The target is a type II toxin-antitoxin system Phd/YefM family antitoxin from Alphaproteobacteria.

Target sequence: MKVDFKTLKMMELRSSPGEVLDRVARDGEVFVVERNGQPKACLVPVSFLLPDIAPDRIAKELAKLDGKKESYKLTINESKELEISCPETAAGENIIVSIVLPHGYPNSAPRIYAAQVASNAPKRWPDGALSIFGVTAAWNVKTHDVSHALGLARSGSNTTPSGARPANGRKGRMHHD

Starting binder sequence: SDSLGLLGPIVKTGKKPLDYSADFDDDIFSVTATDPETGKKKTVTVDLDKAEASISSETFDDEDGPVTLALFFKKIN

Predicted starting complex, target first:
């Protein structure tokens, strides 16, 4: 992809940060930010950081979580995937539920990680993710979202997975050996 | 090597306009957003010296629904 770079001095960013951010987000402009005459960082559209998730989709996901008063933290994991971590109480325990948005989200279902606190909790894939999508629930690319995945994680702590595949050794090869 | 980082703009939820200020303190980049109606401030920060990706986010309560700001950073290798 061919990108036209513009130099942005800290004085310009400090004096008009909203206008600069709007030009990047709305118009796709790319700036080289300089500090003391040295290039320090490139200010880029968020799609350069998370190329498979549209910025509008990220905003919609967060707005829905905010509307439901969810408490969450955002990280980017070692595989450059957006991870959304929510504190949760399940079966009287405080746990963290993490929803990982894979490359190609929402065309691919999110992975769900949570500590297992109930004896009838869902099985796990070898990488530790709860074996929900494609096992006990379907993923609808047009209607489902992070909030839906959180709901499944919460319900799964009460599920009795009769006949479900074990996380290791049968047909759970979402994780490389 | 001397790789540059990619600093994403703020991803903002909602349409409420905010007043922004930005600053560098050494390698810590920060953006402070102010709600002009209430004067409340929230700051998102990124350490540009980190070897990995990072995100900073903050949420305002607002009469038209919550407004979340997220500032993204990724080191280029």

All structures and effects described here come from computation, so they are predictions that no experiment has checked.

## Mutant 1: Ala70Ile

Ala70Ile, evaluated against the target, gives a predicted gain in affinity. Ala70, on the binder's sixth strand, makes no consistent contact, whereas isoleucine reaches the target's Ile58, Ala59 and Leu62. The larger side chain probably helps by covering a hydrophobic patch that a methyl group cannot reach. Binder Leu6 also picks up a contact with target Cys42. This mutant becomes the template, the design that is mutated next and used for comparison.

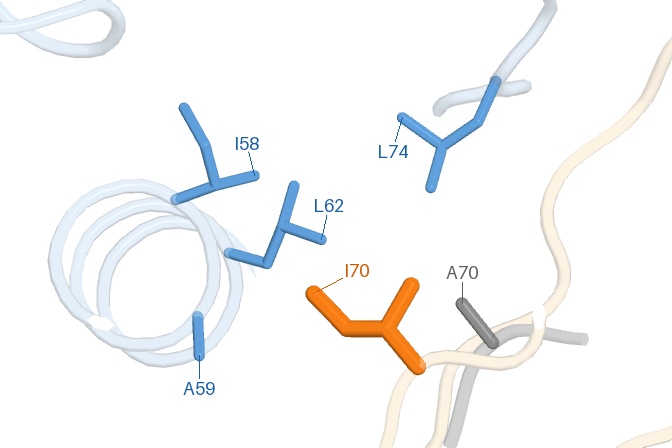
Ala70Ile beside target Ile58, Ala59, Leu62 and Leu74, with the old side chain gray, the new one orange and the target's residues blue. Only one of the repeated predictions is pictured each time, with dashes for its possible hydrogen bonds; some don't hold up in repeat predictions, and the text doesn't count them.

## Mutant 2: Phe24Gln

In the presence of Phe24Gln, predicted binding is greatly diminished. Phe24, on the binder's second strand, rests against the target's Met10, Val33 and Lys40. With glutamine there, the model finds no reliable placement for the binder. A flexible, polar amide is presumably a poor substitute for a flat, nonpolar ring among these side chains. The template keeps Phe24.

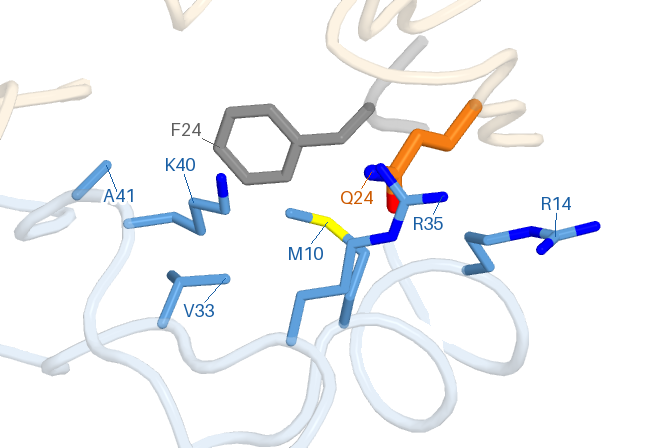
Phe24Gln with target Met10, Arg14, Val33, Arg35, Lys40 and Ala41.

## Mutant 3: Ile70Ser

Ile70Ser is predicted to hurt binding. The template's isoleucine lies against target Ile58, Ala59 and Leu62, while the serine mutant has no trustworthy bound structure. Serine is small and polar, and isoleucine beats both it and alanine, which suggests that this position rewards nonpolar bulk. Ile70 stays.

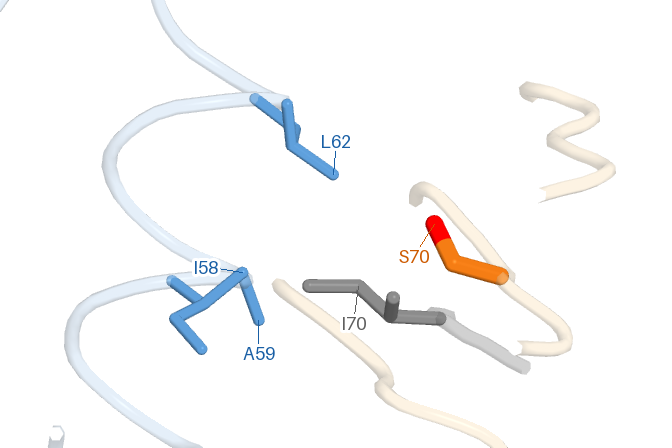
Ile70Ser with target Ile58, Ala59 and Leu62.

## Mutant 4: Gly5Ala + Leu48Ser

If Gly5Ala + Leu48Ser is made, the binder is expected to bind worse. Gly5, on the binder's first strand, forms a backbone-to-backbone hydrogen bond with target Cys42, and the binder's loop residue Leu48 only grazes target Lys40. The double mutant cannot be placed with confidence. A methyl group might crowd the paired strands, or losing the leucine might loosen the binder's fold, but the two effects cannot be separated here. Neither mutation is kept.

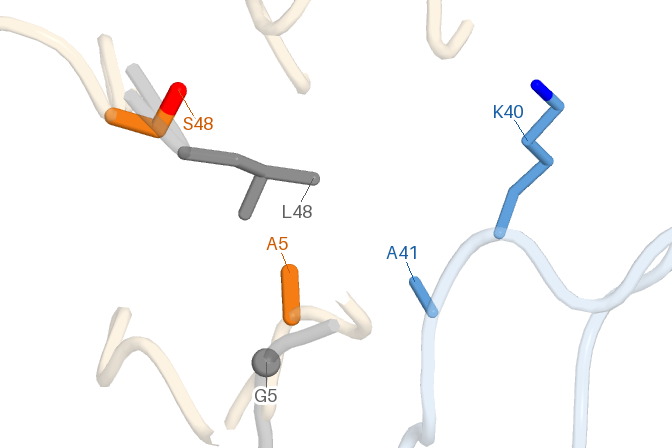
Gly5Ala + Leu48Ser with target Lys40 and Ala41.

## Mutant 5: Tyr20Ile

The thing to know about Tyr20Ile is that it weakens the modelled interaction. Tyr20, on the binder's second strand, lies over Pro17 and Gly18 in a target helix. With isoleucine, the bound arrangement becomes uncertain. Proline and glycine offer a shallow surface that aromatic rings often cover well, and a shorter, branched side chain probably cannot do the same. The tyrosine remains.

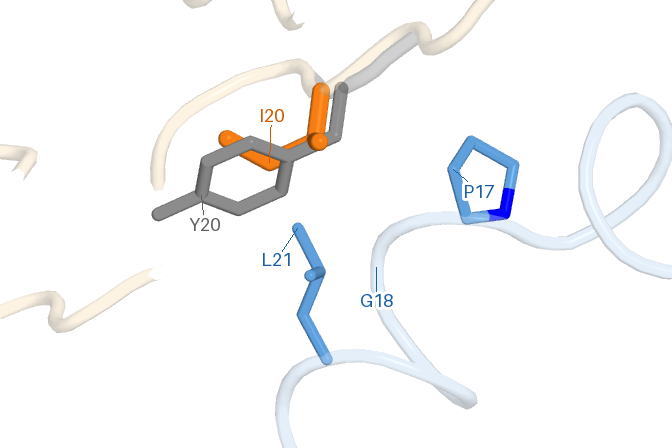
Tyr20Ile with target Pro17, Gly18 and Leu21.

## Mutant 6: Leu7Glu

Leu7Glu comes out with a predicted loss in affinity. Leu7 does two jobs on the binder's first strand: its backbone hydrogen-bonds to the backbone of target Cys42 and Val44, and its side chain contacts target Ala41 and Leu43. The mutant yields no dependable complex. Glutamate could make the same backbone bonds in principle, so the likely problem is the cost of putting a charge among nonpolar neighbours. The template is unchanged.

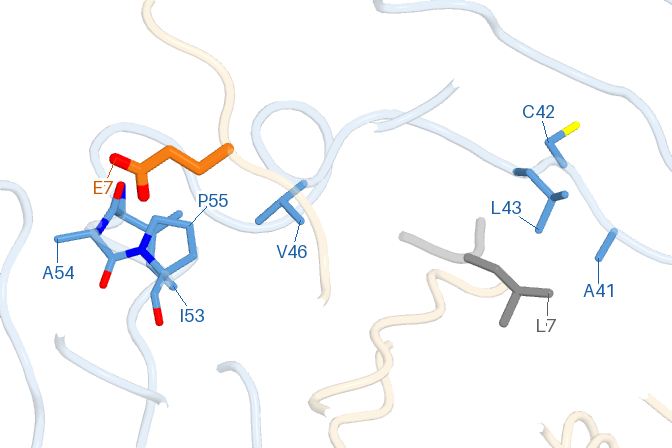
Leu7Glu overlaid on the template's pose, with target Ala41, Cys42, Leu43, Val46, Ile53, Ala54 and Pro55.

## Mutant 7: Phe72Gln

With Phe72Gln present, binding appears diminished in the prediction. Phe72, on the binder's sixth strand, nestles against target Val46, Leu49 and Leu50, and the glutamine version has no well-defined position on the target. These aliphatic side chains offer an amide no hydrogen-bonding partner, so the mutation probably gives up hydrophobic burial for nothing in return. Phe72 is retained.

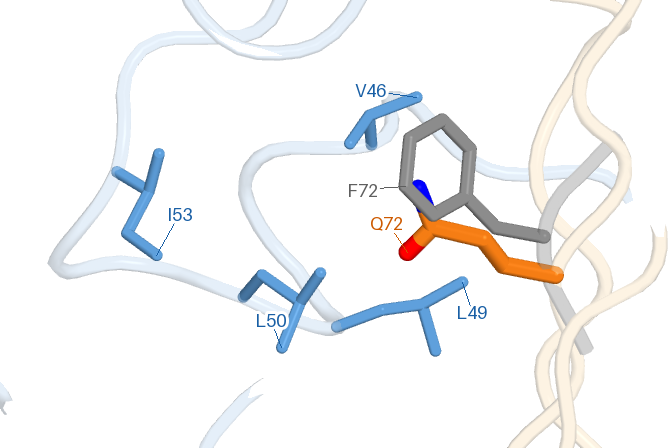
Phe72Gln with target Val46, Leu49, Leu50 and Ile53.

## Mutant 8: Lys74Phe

When Lys74Phe is evaluated, it hurts computed binding. The binder's Lys74, further along the sixth strand, leans on target Leu49. Phenylalanine might seem a natural partner for leucine, yet the model no longer settles on a bound structure, and the contacts do not say why. One possibility is that lysine's flexible carbon chain can touch Leu49 while leaving its charge in water, in a space that does not suit a rigid ring. The lysine stays.

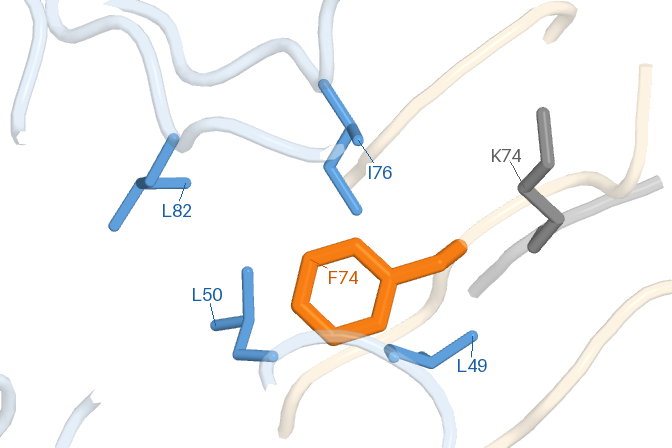
Lys74Phe with target Leu49, Leu50, Ile76 and Leu82.

## Mutant 9: Gly8Ala

If Gly8Ala is made, the binder is predicted to bind much better. Gly8, on the binder's first strand, only skims target Val44 and Leu49, whereas alanine sits firmly against Val46 and Leu49. The methyl group probably fills a small hydrophobic gap, and replacing glycine may also steady the strand.

Other contacts shift as well. Binder Pro9 leaves target Pro45 and Val46 for Leu21, which binder Ile10 no longer touches. Binder Asp23 now lies against target Arg14, and the backbone of binder Asp26 hydrogen-bonds to target Lys40. This mutant is the new template.

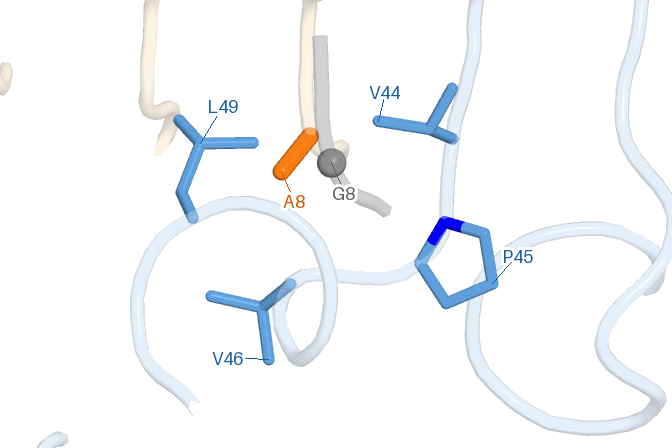
Gly8Ala with target Val44, Pro45, Val46 and Leu49.

## Mutant 10: Phe73Val

Phe73Val sharply weakens the predicted interaction. Phe73, on the binder's sixth strand, just brushes target Leu49, and valine has no lasting contact. The only other change is a new contact between binder Phe24 and target Ala41, so the interface does not account for a loss this large. Neighbouring side chains on a strand point to opposite faces, and Phe73 may support the binder's own core, behind Phe72 and Lys74. It stays in the template.

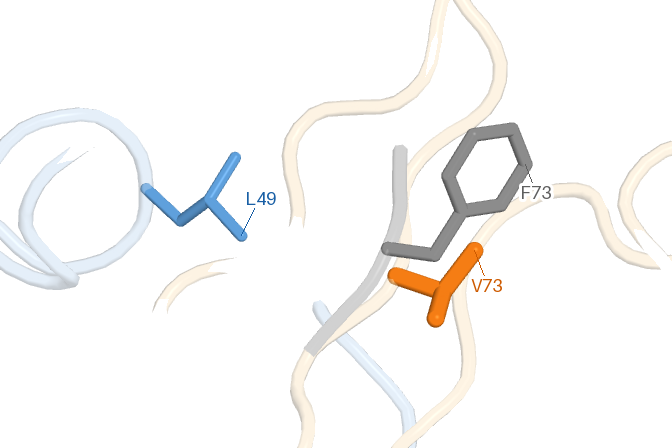
Phe73Val with target Leu49.

## Mutant 11: Lys12Leu + Ser57Lys

Lys12Leu + Ser57Lys shows a gain in computed affinity. On the binder's first strand, Lys12 makes only glancing contact with target Asp56 and Ala59, while leucine settles against both and against Lys60. On the fifth strand, Ser57 hardly reaches target Leu62, Tyr72 and Leu74. Lysine stretches along Leu62 and Tyr72, hydrogen-bonds to that tyrosine and forms a salt bridge with target Asp66.

The backbone of binder Val11 also gains a hydrogen bond to target Arg26, while binder Val31, Ile55 and Ile70 lose touch with target Leu21, Ile76 and Leu62, respectively. Both new side chains appear to fit their surroundings, but neither is tested alone, so the credit belongs to the pair. Both enter the template.

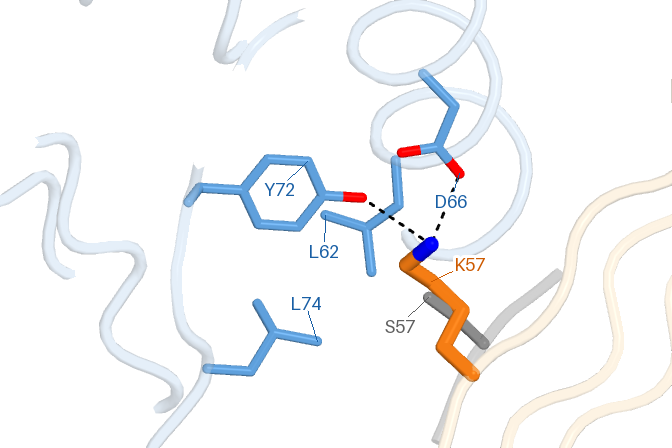
The Ser57Lys mutation with target Leu62, Asp66, Tyr72 and Leu74.

## Mutant 12: Ile10Lys + Leu12Thr

In the presence of Ile10Lys + Leu12Thr, modelled binding falls steeply. Ile10, on the binder's first strand, contacts target Val46 and Pro55. Lysine keeps Pro55 and gives up Val46, gaining contact and a salt bridge with Asp56. Of Leu12's target partners, Asp56, Ala59 and Lys60, the smaller threonine keeps only Ala59. Binder Val11 also loses its hydrogen bond to target Arg26, and binder Phe72 its contact with target Ile76.

The new salt bridge apparently cannot make up for the lost packing, though either mutation could be mainly responsible. Both are dropped.

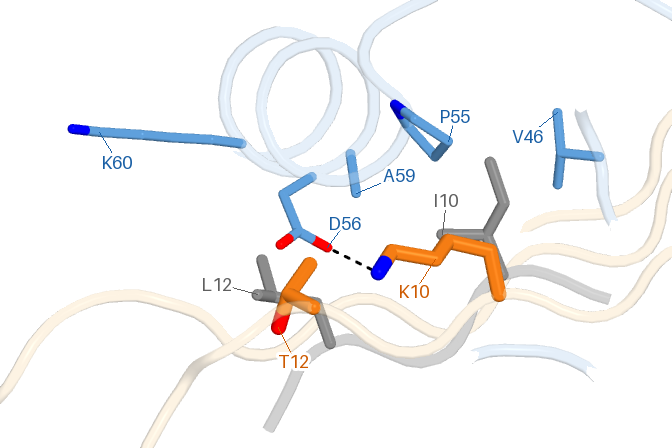
Ile10Lys + Leu12Thr with target Val46, Pro55, Asp56, Ala59 and Lys60.

## Mutant 13: Leu48Glu

Leu48Glu is predicted to hurt binding badly. The binder's Leu48 sits in a loop, in marginal contact with target Lys40 and Ala41. Glutamate could conceivably pair with that lysine, but no credible bound structure emerges. Such light contacts do not explain the size of the loss. The leucine may help hold the binder together, which would also fit the result for Gly5Ala + Leu48Ser. Leu48 is kept.

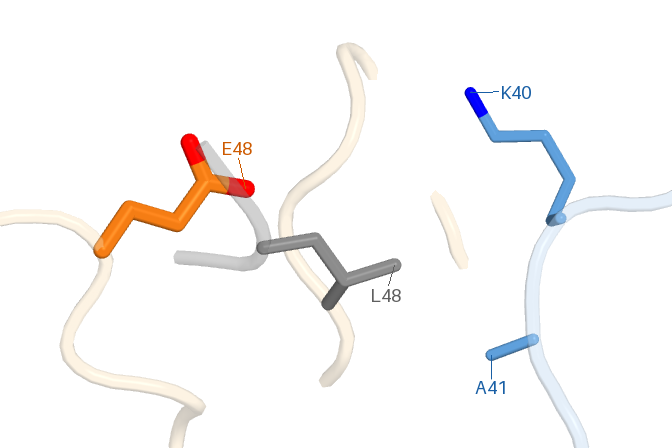
Leu48Glu overlaid on the template's pose, with target Lys40 and Ala41.

## Mutant 14: Phe24Tyr

If Phe24Tyr is made, the binder is expected to bind less well. Like phenylalanine, tyrosine touches target Met10 and Lys40, but it trades Val33 for Arg35. Nearby, binder Asp23 stops packing against target Arg14, and target Lys40 loses both its hydrogen bond to the backbone of binder Asp26 and its salt bridge with binder Asp27. The added hydroxyl seems to shift the ring and disturb the adjoining loop. Taken with Phe24Gln, this points to a site that prefers a wholly nonpolar ring. Phe24 remains.

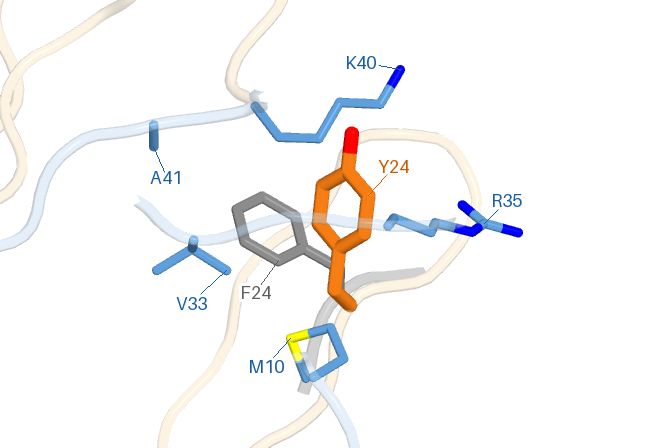
Phe24Tyr with target Met10, Val33, Arg35, Lys40 and Ala41.

## Mutant 15: Asp26Lys

Asp26Lys leaves the predicted interaction essentially alone. This binder loop residue hydrogen-bonds to target Lys40 through its backbone, and lysine preserves the bond. That is probably why even a charge reversal makes so little difference. The template keeps Asp26.

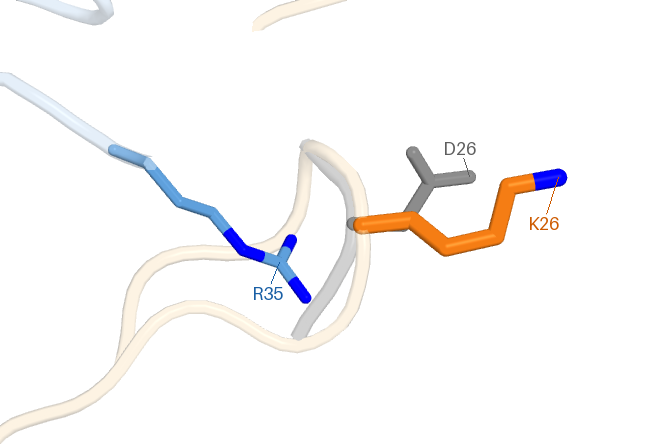
Asp26Lys with target Arg35.

## The resulting design

The best design is mutant 11, which carries Gly8Ala + Lys12Leu + Ser57Lys + Ala70Ile. It is predicted to bind far better than the starting binder, and its interface is modelled with confidence.

Final binder sequence: SDSLGLLAPIVLTGKKPLDYSADFDDDIFSVTATDPETGKKKTVTVDLDKAEASISKETFDDEDGPVTLILFFKKIN

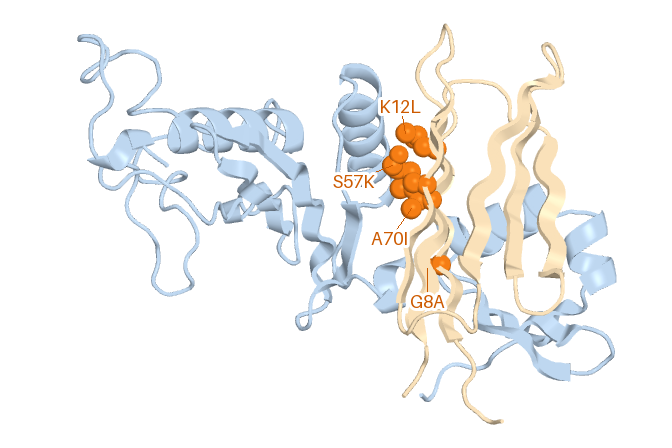
The whole final complex, with the target pale blue, the binder pale orange and the side chains that differ from the start as orange spheres.

## What this target wants

The predictions favor a binder strand that pairs with the backbone of target Cys42 and Val44, here through Gly5 and Leu7. Nonpolar side chains suit this strand: leucine at binder position 7 against target Ala41 and Leu43, and alanine rather than glycine at 8 against target Val46 and Leu49.

They also favor aromatic rings at binder positions 20, 24 and 72. Tyr20 covers target Pro17 and Gly18, Phe24 meets target Met10, Val33 and Lys40, and Phe72 lies on target Val46, Leu50 and Ile76. Along the target's helical surface from Pro55 to Asp66, the preferred binder residues are Ile70 and Leu12 against Ala59, Ile10 against Pro55, and Lys57 paired with Asp66. The evidence for positions 10, 12 and 57 comes only from double mutants.

The predictions argue against the polar replacements tried at binder positions 7, 24, 70 and 72, and against swapping Lys74 for phenylalanine. Binder Leu48 and Phe73 are best left in place despite their light contact with the target, while position 26, which bonds through its backbone, tolerates either charge.